Client: The target is a bacterial polymerase beta nucleotidyltransferase domain-containing protein.

Target sequence: MSLVATAADGMGLSAVTLDQICATLARFPQVAQGVLYGSRAKGNFKPGSDIDLTLRGEGLTLSLLGDIDAALDELLLPYQIDLSIYDQIGHAELVAHIDRVGRVIYQKQPESPAQTNPPKPKPAANPA

Starting minibinder: SDDELKALIFLEKQAVRRLVFPHFSLDERFEVRRQAREIRRGAGSVLEQYRRMRRLWEEVRRRV

The predicted pose of the binder on its target:
Amino acid sequence: MSLVATAADGMGLSAVTLDQICATLARFPQVAQGVLYGSRAKGNFKPGSDIDLTLRGEGLTLSLLGDIDAALDELLLPYQIDLSIYDQIGHAELVAHIDRVGRVIYQKQPESPAQTNPPKPKPAANPA
Amino acid sequence: SDDELKALIFLEKQAVRRLVFPHFSLDERFEVRRQAREIRRGAGSVLEQYRRMRRLWEEVRRRV
Repeated sequence: MSLVATAADGMGLSAVTLDQICATLARFPQVAQGVLYGSRAKGNFKPGSDIDLTLRGEGLTLSLLGDIDAALDELLLPYQIDLSIYDQIGHAELVAHIDRVGRVIYQKQPESPAQTNPPKPKPAANPA
Repeated sequence: SDDELKALIFLEKQAVRRLVFPHFSLDERFEVRRQAREIRRGAGSVLEQYRRMRRLWEEVRRRV
């Protein structure tokens, strides 16, 4: 099972689109999570609404986000992807909103010799 | 430094997306995205990319 399959219907994005985004984020080991927010997370998006995506992880910088943005641009998706670094958002009200409505669309998989357990969501704490 | 310029390029793109693009048609937004992408892919220093990108955003803001 994947987070892509469970999130696709509510955001107006195909499973293929979400998979392309996730595969791109996976190229950057600094990215631990991709959290979608904004109109698509709330379900009130318009045709052509942006994908508001905030990233969590160690070593994220705005310079690195520029590199990630360029990689996402190469997908030629019909959407603009608005990237940010969750831990560097300066508006506490926006952070609280993301914590309430944000949808994790990408989770860096832990190193596992075998699939021994189901995924363990951690809704109350920021992943580290 | 180059990291600071890259960060500024990215932040100015975000400002245009949030403040200007809502006034544009989808075709107009796509054309601006194409122009920005060509600047990013072009040869030159990070400073040259910043200068070209800033000029693009100034032109785009004037259309609103």

Consultant: Every structure and every effect on binding here is a computed prediction, not a measurement.

Client: The first trial changes the binder's lysine 6 to histidine, lysine 13 to alanine and glutamine 14 to tyrosine. What happens?

Consultant: Predicted binding is far weaker. In the starting binder's first helix, Lys6 rests against target Ser63, Lys13 forms a salt bridge with target Asp69, and Gln14 hydrogen-bonds to target Asp82 and the Leu83 backbone. The variant cannot be placed reliably, so its contacts reveal no culprit. The starting design remains the current lead.

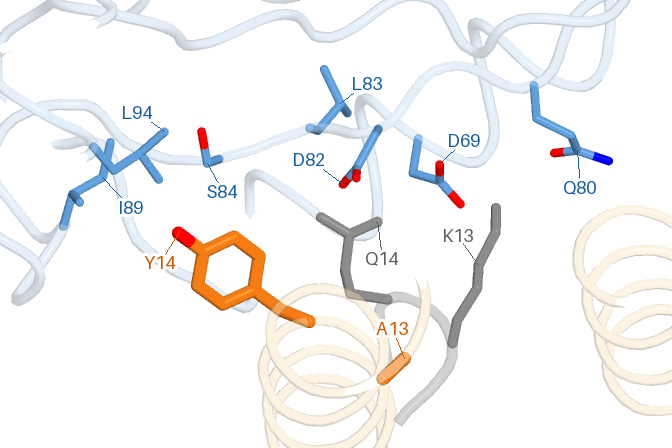
Glutamine 14 to tyrosine and lysine 13 to alanine near target Asp69, Asp82 and Leu83, with old side chains gray, new ones orange and target residues blue. The close-ups each come from a single predicted structure, whose polar contacts are dashed; the text follows the consensus of the predictions, so the two can differ.

Client: What about phenylalanine 10 to tyrosine, arginine 17 to asparagine and arginine 37 to tyrosine?

Consultant: That comes out behind in the prediction. Binder Tyr10 gains a hydrogen bond to the target's Leu83 backbone but leaves Leu62. Asn17 touches target Gln80, giving up salt bridges to Asp50, Asp52 and Asp82. On the second helix, Tyr37 meets target Glu74 without pairing charges, and binder Arg41 loses its bridge there too. Poorer charge matching may be responsible.

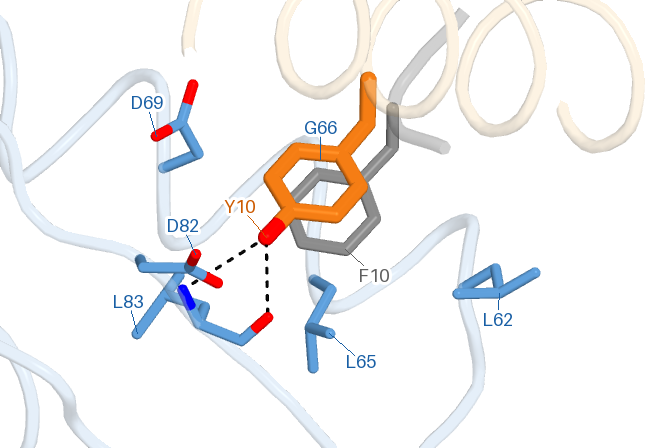
Phenylalanine 10 to tyrosine, with target Leu62, Leu65 and Leu83.

Client: And phenylalanine 21 to lysine, alone?

Consultant: It is predicted to bind far more tightly. At the end of the binder's first helix, Phe21 only grazes target Gln80, whereas Lys21 lies against target Asp50 and forms a salt bridge. Binder Phe30 also settles onto target Pro78, Tyr79 and Gln80. A flexible, positive side chain seems to suit this acidic spot better than an aromatic ring. This becomes the current lead.

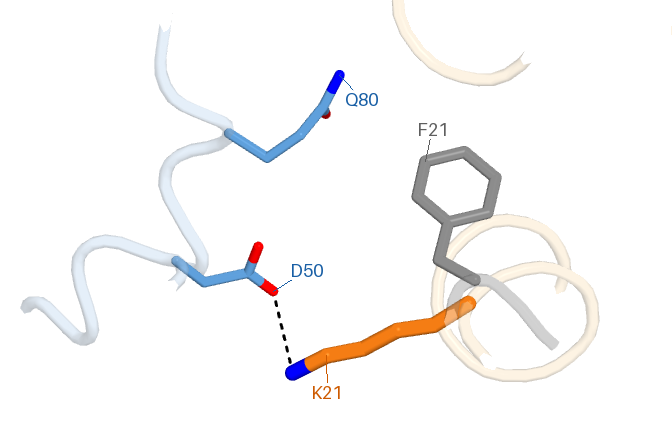
Phenylalanine 21 to lysine, with target Asp50 and Gln80.

Client: Next door, what does proline 22 to arginine do?

Consultant: Predicted binding is much weaker. Neither residue keeps a contact with the target from this loop, yet binder Arg18 loses its bridge to target Asp82, and Phe30 leaves target Tyr79 and Gln80. Proline restricts the backbone, so it may help hold the two helices in position.

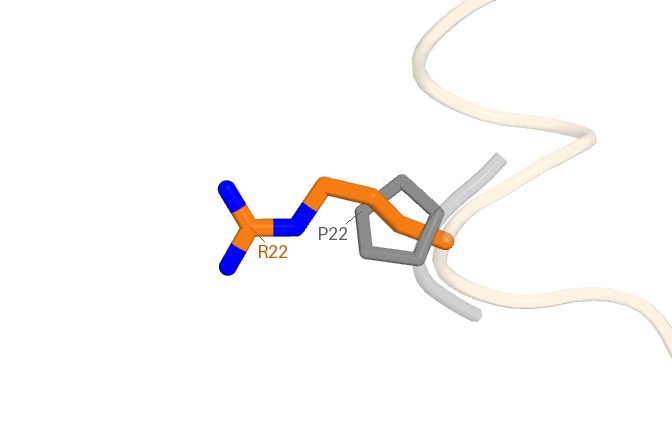
Proline 22 to arginine, with no target residue near enough to draw.

Client: How do lysine 6 to tyrosine, leucine 11 to glutamine and arginine 17 to serine fare?

Consultant: They come out far behind in the prediction. Tyr6 still touches target Ser63 but lacks the bridge to Asp67 that lysine makes in the current lead. Gln11 puts a polar group against the target's hydrophobic Leu62, and short Ser17 loses arginine's hydrogen bond to the target's Ile81 backbone. Any of these could contribute.

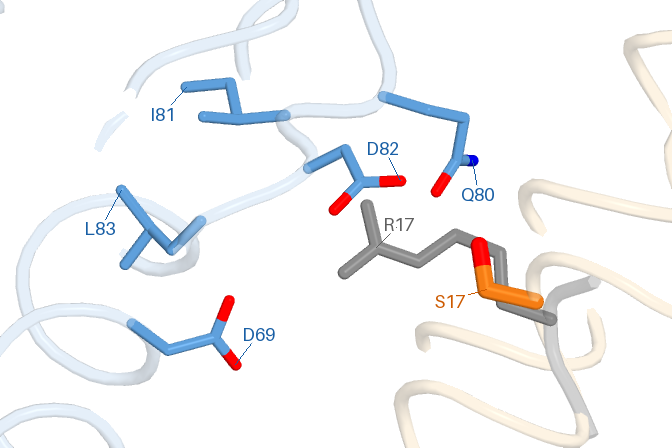
Arginine 17 to serine, with target Gln80, Ile81 and Asp82.

Client: What if arginine 37 to tyrosine is tried by itself?

Consultant: The variant is predicted to bind more weakly. Binder Arg37 touches target Glu74 and Leu76 and pairs with the glutamate's charge, while tyrosine merely rests against Glu74. Binder Arg40 and Arg41 lose their bridges to it as well, suggesting that a neutral ring disturbs the whole charged cluster.

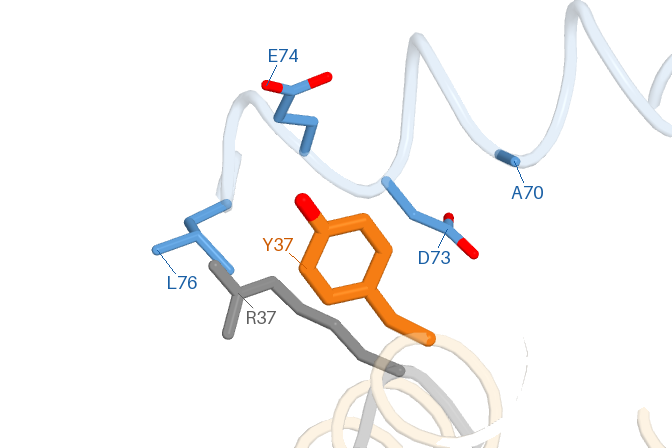
Arginine 37 to tyrosine, with target Asp73, Glu74 and Leu76.

Client: And arginine 29 to histidine, on the same helix?

Consultant: Predicted binding is weaker. The position trades a salt bridge with target Asp50 for a hydrogen bond to Gln80. Meanwhile, binder Phe30 slips off target Tyr79 and Gln80, and Arg37 loses its bridge to target Glu74. The contacts don't settle which change matters.

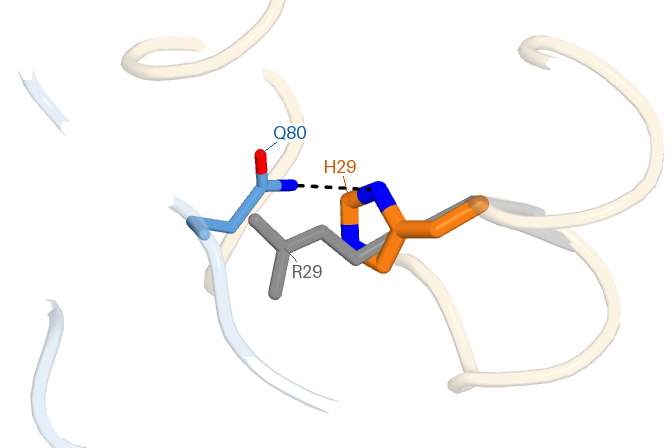
Arginine 29 to histidine near target Gln80, with the old binder laid onto the new pose.

Client: The next trial combines lysine 21 to phenylalanine, phenylalanine 30 to leucine and arginine 52 to leucine. How does it compare?

Consultant: It falls far behind in the prediction. Binder positions 21 and 29 both lose their bridges to target Asp50. Leu30 touches target Leu76 instead of Pro78, Tyr79 and Gln80, while position 52, on the third helix, has no lasting contact either way. Undoing the helpful Lys21 probably explains at least part of the drop.

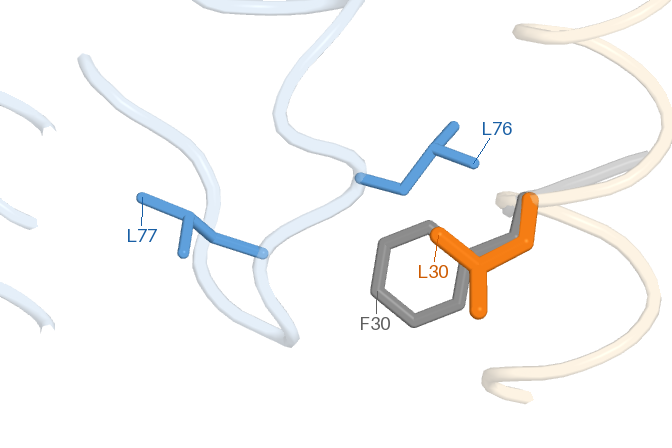
Phenylalanine 30 to leucine near target Leu76 and Leu77, with the old binder laid onto the new pose.

Client: What does lysine 6 to histidine do alone?

Consultant: It makes predicted binding far weaker. His6 stays against target Ser63 but loses the Asp67 bridge, and binder Asp3 loses its hydrogen bond and packing with that serine. Histidine is shorter and mostly uncharged, so it may secure this end of the helix poorly.

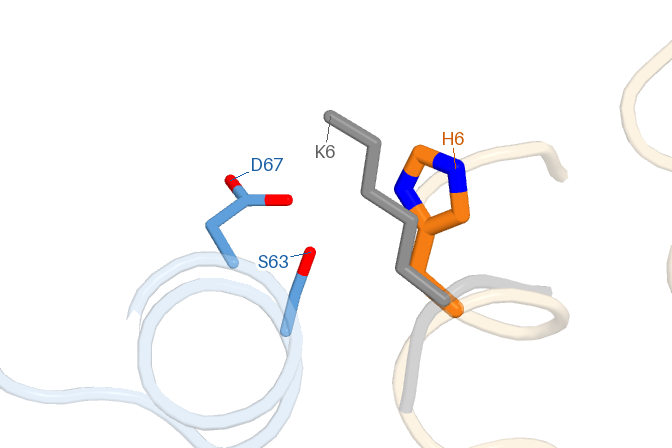
Lysine 6 to histidine, with target Ser63 and Asp67.

Client: And lysine 6 to arginine with alanine 7 to methionine and phenylalanine 10 to tyrosine?

Consultant: That design is predicted to bind much more weakly. Arg6 hydrogen-bonds to target Ser63 without bridging to Asp67, and binder Asp3 again leaves the serine. Met7 puts more bulk against target Leu62, while Tyr10 loses that leucine and bonds to the target's Leu83 backbone. Crowding is plausible, though no single mutation can be blamed.

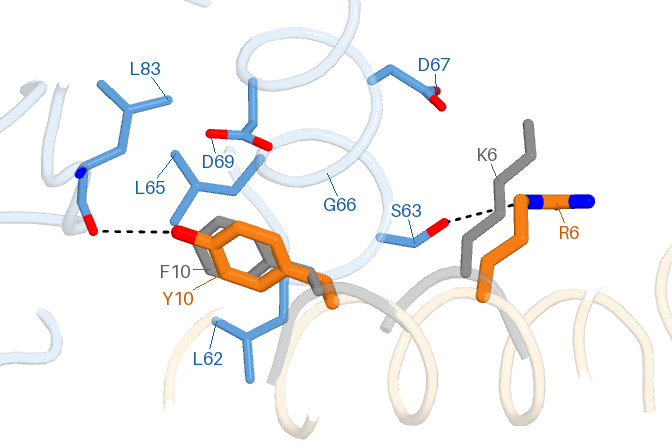
Phenylalanine 10 to tyrosine and lysine 6 to arginine, with target Leu62, Ser63, Asp67 and Leu83.

Client: How about leucine 11 to methionine?

Consultant: Predicted binding is about the same, so the current lead stays. Both side chains lie against target Leu62, which apparently accepts either hydrophobic partner. Binder Arg37 loses its bridge to target Glu74 at no evident cost.

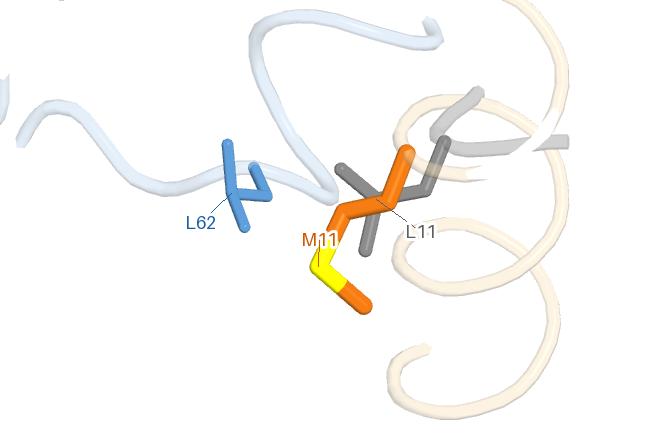
Leucine 11 to methionine, with target Leu62.

Client: What comes of lysine 13 to isoleucine, aspartate 27 to glutamate and arginine 29 to glutamine?

Consultant: Together they come out ahead in the prediction. Ile13 gives up bridges to target Asp69 and Asp73, position 27 remains without a stable contact, and Gln29 swaps the bridge to target Asp50 for a hydrogen bond to Gln80. Binder Arg37 now pairs with target Asp73, and Arg40 gains packing against target Asp69 and a hydrogen bond to the Gly66 backbone. Removing Lys13 may let those arginines settle in, but the credit belongs to the set. All three mutations join Lys21 in the current lead.

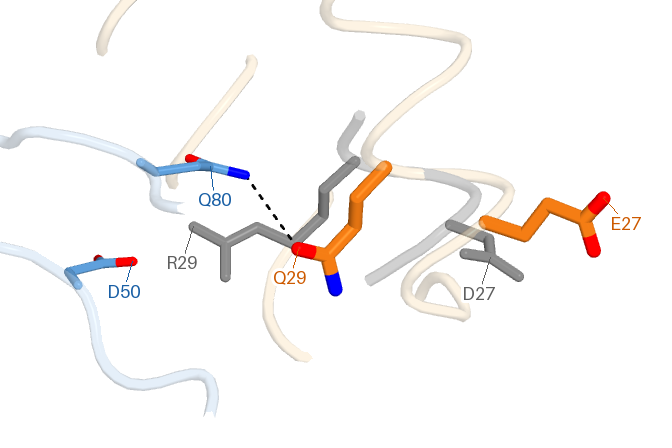
Arginine 29 to glutamine and aspartate 27 to glutamate, with target Asp50 and Gln80.

Client: From there, what about lysine 21 to tryptophan, glutamine 29 to arginine and valine 32 to isoleucine?

Consultant: Predicted binding is far weaker. Trp21 lies against target Gln80 instead of pairing with Asp50. Arg29 loses glutamine's hydrogen bond and only brushes target Pro78, and position 32 has no lasting contact before or after. Binder Arg37 also loses its bridge to target Asp73. A few new packing contacts apparently cannot replace the polar ones.

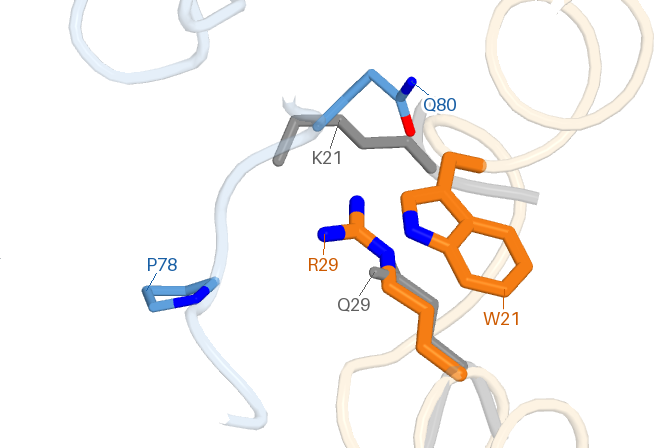
Lysine 21 to tryptophan and glutamine 29 to arginine near target Pro78 and Gln80, with the old binder laid onto the new pose.

Client: And lysine 21 to methionine, glutamate 27 to aspartate and phenylalanine 30 to alanine?

Consultant: This variant is predicted to bind more weakly. Methionine resembles lysine in length but has no charge, and the bridge to target Asp50 disappears. Binder positions 27 and 30 hold no steady contact in either design, making position 21 the likeliest cause, though it isn't isolated.

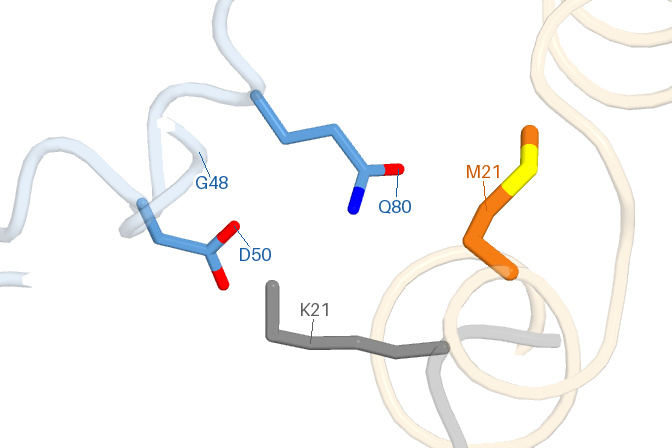
Lysine 21 to methionine, with target Gly48, Asp50 and Gln80.

Client: What happens with alanine 7 to leucine, phenylalanine 10 to asparagine and arginine 18 to phenylalanine?

Consultant: They land far behind in the prediction, with no trustworthy bound arrangement. In the current lead, Ala7 meets target Leu62, Phe10 covers target Leu62, Leu65, Gly66, Asp69 and Leu83, and Arg18 pairs with target Asp82. The trial adds bulk, removes a central ring and drops a charge all at once.

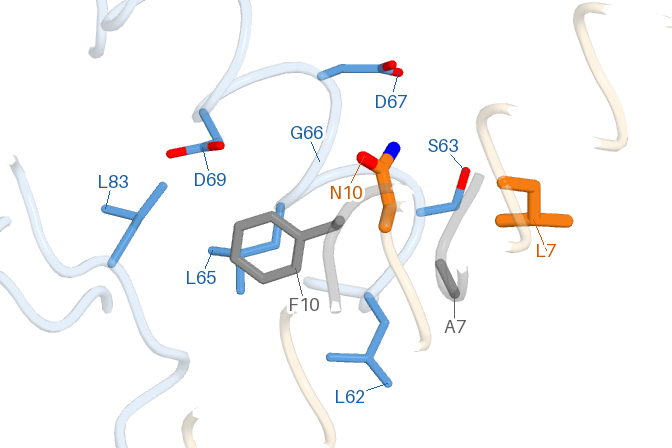
Phenylalanine 10 to asparagine and alanine 7 to leucine, with target Leu62, Leu65 and Leu83.

Client: How does lysine 6 to arginine fare alone?

Consultant: It comes out roughly level in the prediction and isn't kept. Arg6 touches target Ser63 but lacks the Asp67 bridge, so that bridge alone seems unlikely to explain the histidine result. A long, positive side chain may be what counts.

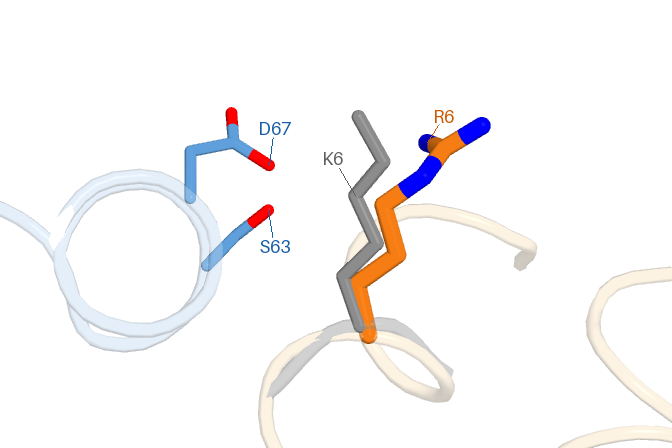
Lysine 6 to arginine, with target Ser63 and Asp67.

Client: And arginine 52 to leucine by itself?

Consultant: Predicted binding is essentially unchanged, and the current lead stands. Neither residue engages the target, which suggests this mutation contributed little to the drop when it accompanied Phe21 and Leu30.

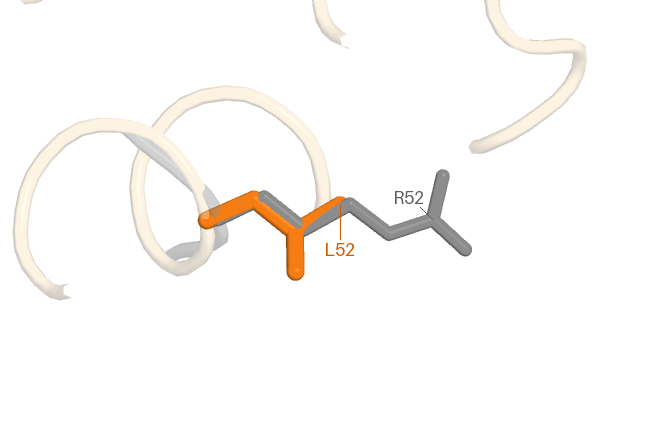
Arginine 52 to leucine, with no target residue near enough to draw.

Client: What about alanine 7 to leucine by itself?

Consultant: It is predicted to bind far more weakly. Binder Ala7 sits against target Leu62, and with leucine there the binder has no reliable placement. The likely reason is space: a methyl group fits where a larger, branched side chain may hold the helix away.

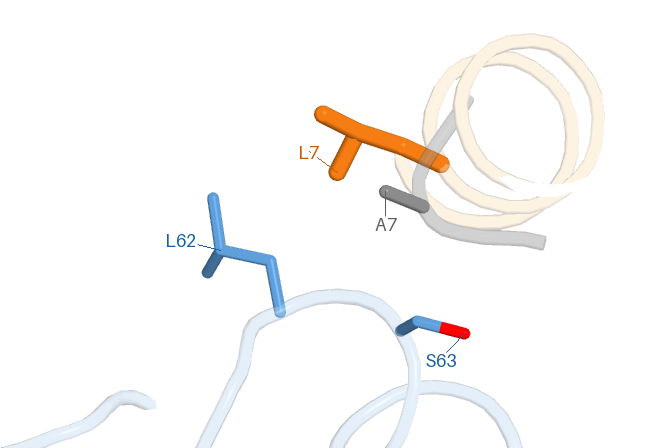
Alanine 7 to leucine, with target Leu62 and Ser63.

Client: And phenylalanine 10 to lysine, glutamine 14 to asparagine and arginine 17 to histidine?

Consultant: Predicted binding is much weaker, and the complex is too uncertain to read new contacts. Lysine brings a charge to the position facing the target's leucines. Asparagine shortens the side chain that bonds to the target's Leu83 backbone, and histidine replaces an arginine paired with target Asp69. Each could hurt.

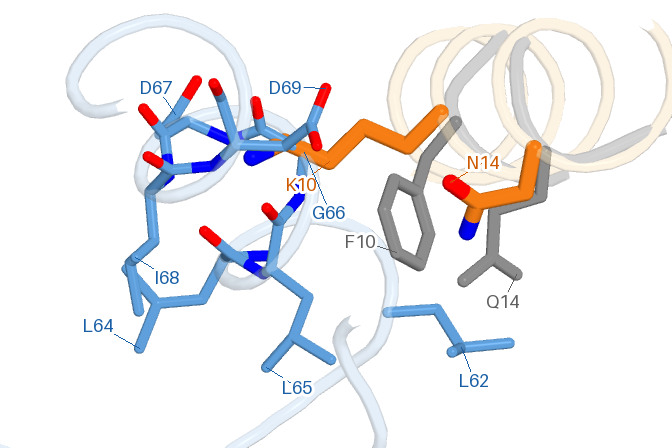
Phenylalanine 10 to lysine and glutamine 14 to asparagine near target Leu62, Leu65 and Asp69, with the variant laid onto the earlier design's pose.

Client: Which design is best overall?

Consultant: The one carrying phenylalanine 21 to lysine, lysine 13 to isoleucine, aspartate 27 to glutamate and arginine 29 to glutamine. It is predicted to bind far more tightly than the start, with a confidently modelled interface.

Final sequence: SDDELKALIFLEIQAVRRLVKPHFSLEEQFEVRRQAREIRRGAGSVLEQYRRMRRLWEEVRRRV

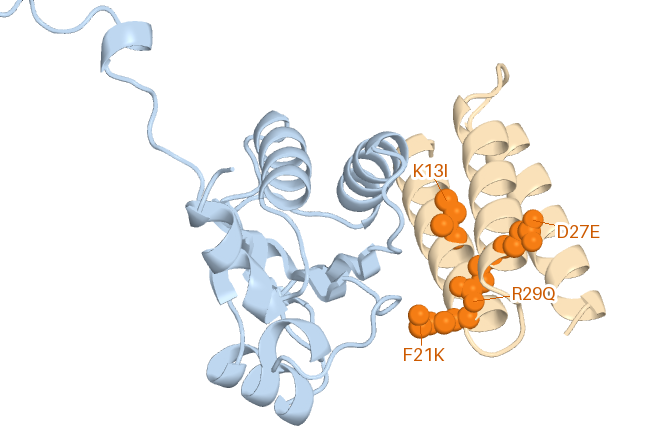
The whole final complex, with the target pale blue, the binder pale orange and side chains that differ from the start as orange spheres.

Client: So what does this target want from a binder?

Consultant: The predictions favor a close hydrophobic fit against target Leu62, Leu65 and Leu83. On the binder, that means small Ala7, leucine or methionine at 11, and Phe10, with Gln14 bonding to the target backbone nearby. The evidence for positions 10 and 14 comes only from contacts and combined mutations.

Around that patch, they favor long, positive side chains facing the target's acids: Lys21 at Asp50, lysine or arginine at 6 near Ser63 and Asp67, and Arg37 at Asp73 and Glu74. Binder Arg17, Arg18, Arg33, Arg40 and Arg41 add further modelled salt bridges. More charge isn't always preferred, since the best design gives up two positive residues for Ile13 and Gln29, the latter bonding to target Gln80.

The predictions argue against bulk at binder position 7, histidine at 6 or 29, hydrophobic residues at 21 and tyrosine at 37. They also favor keeping Pro22 in the loop, even though it makes no lasting contact with the target.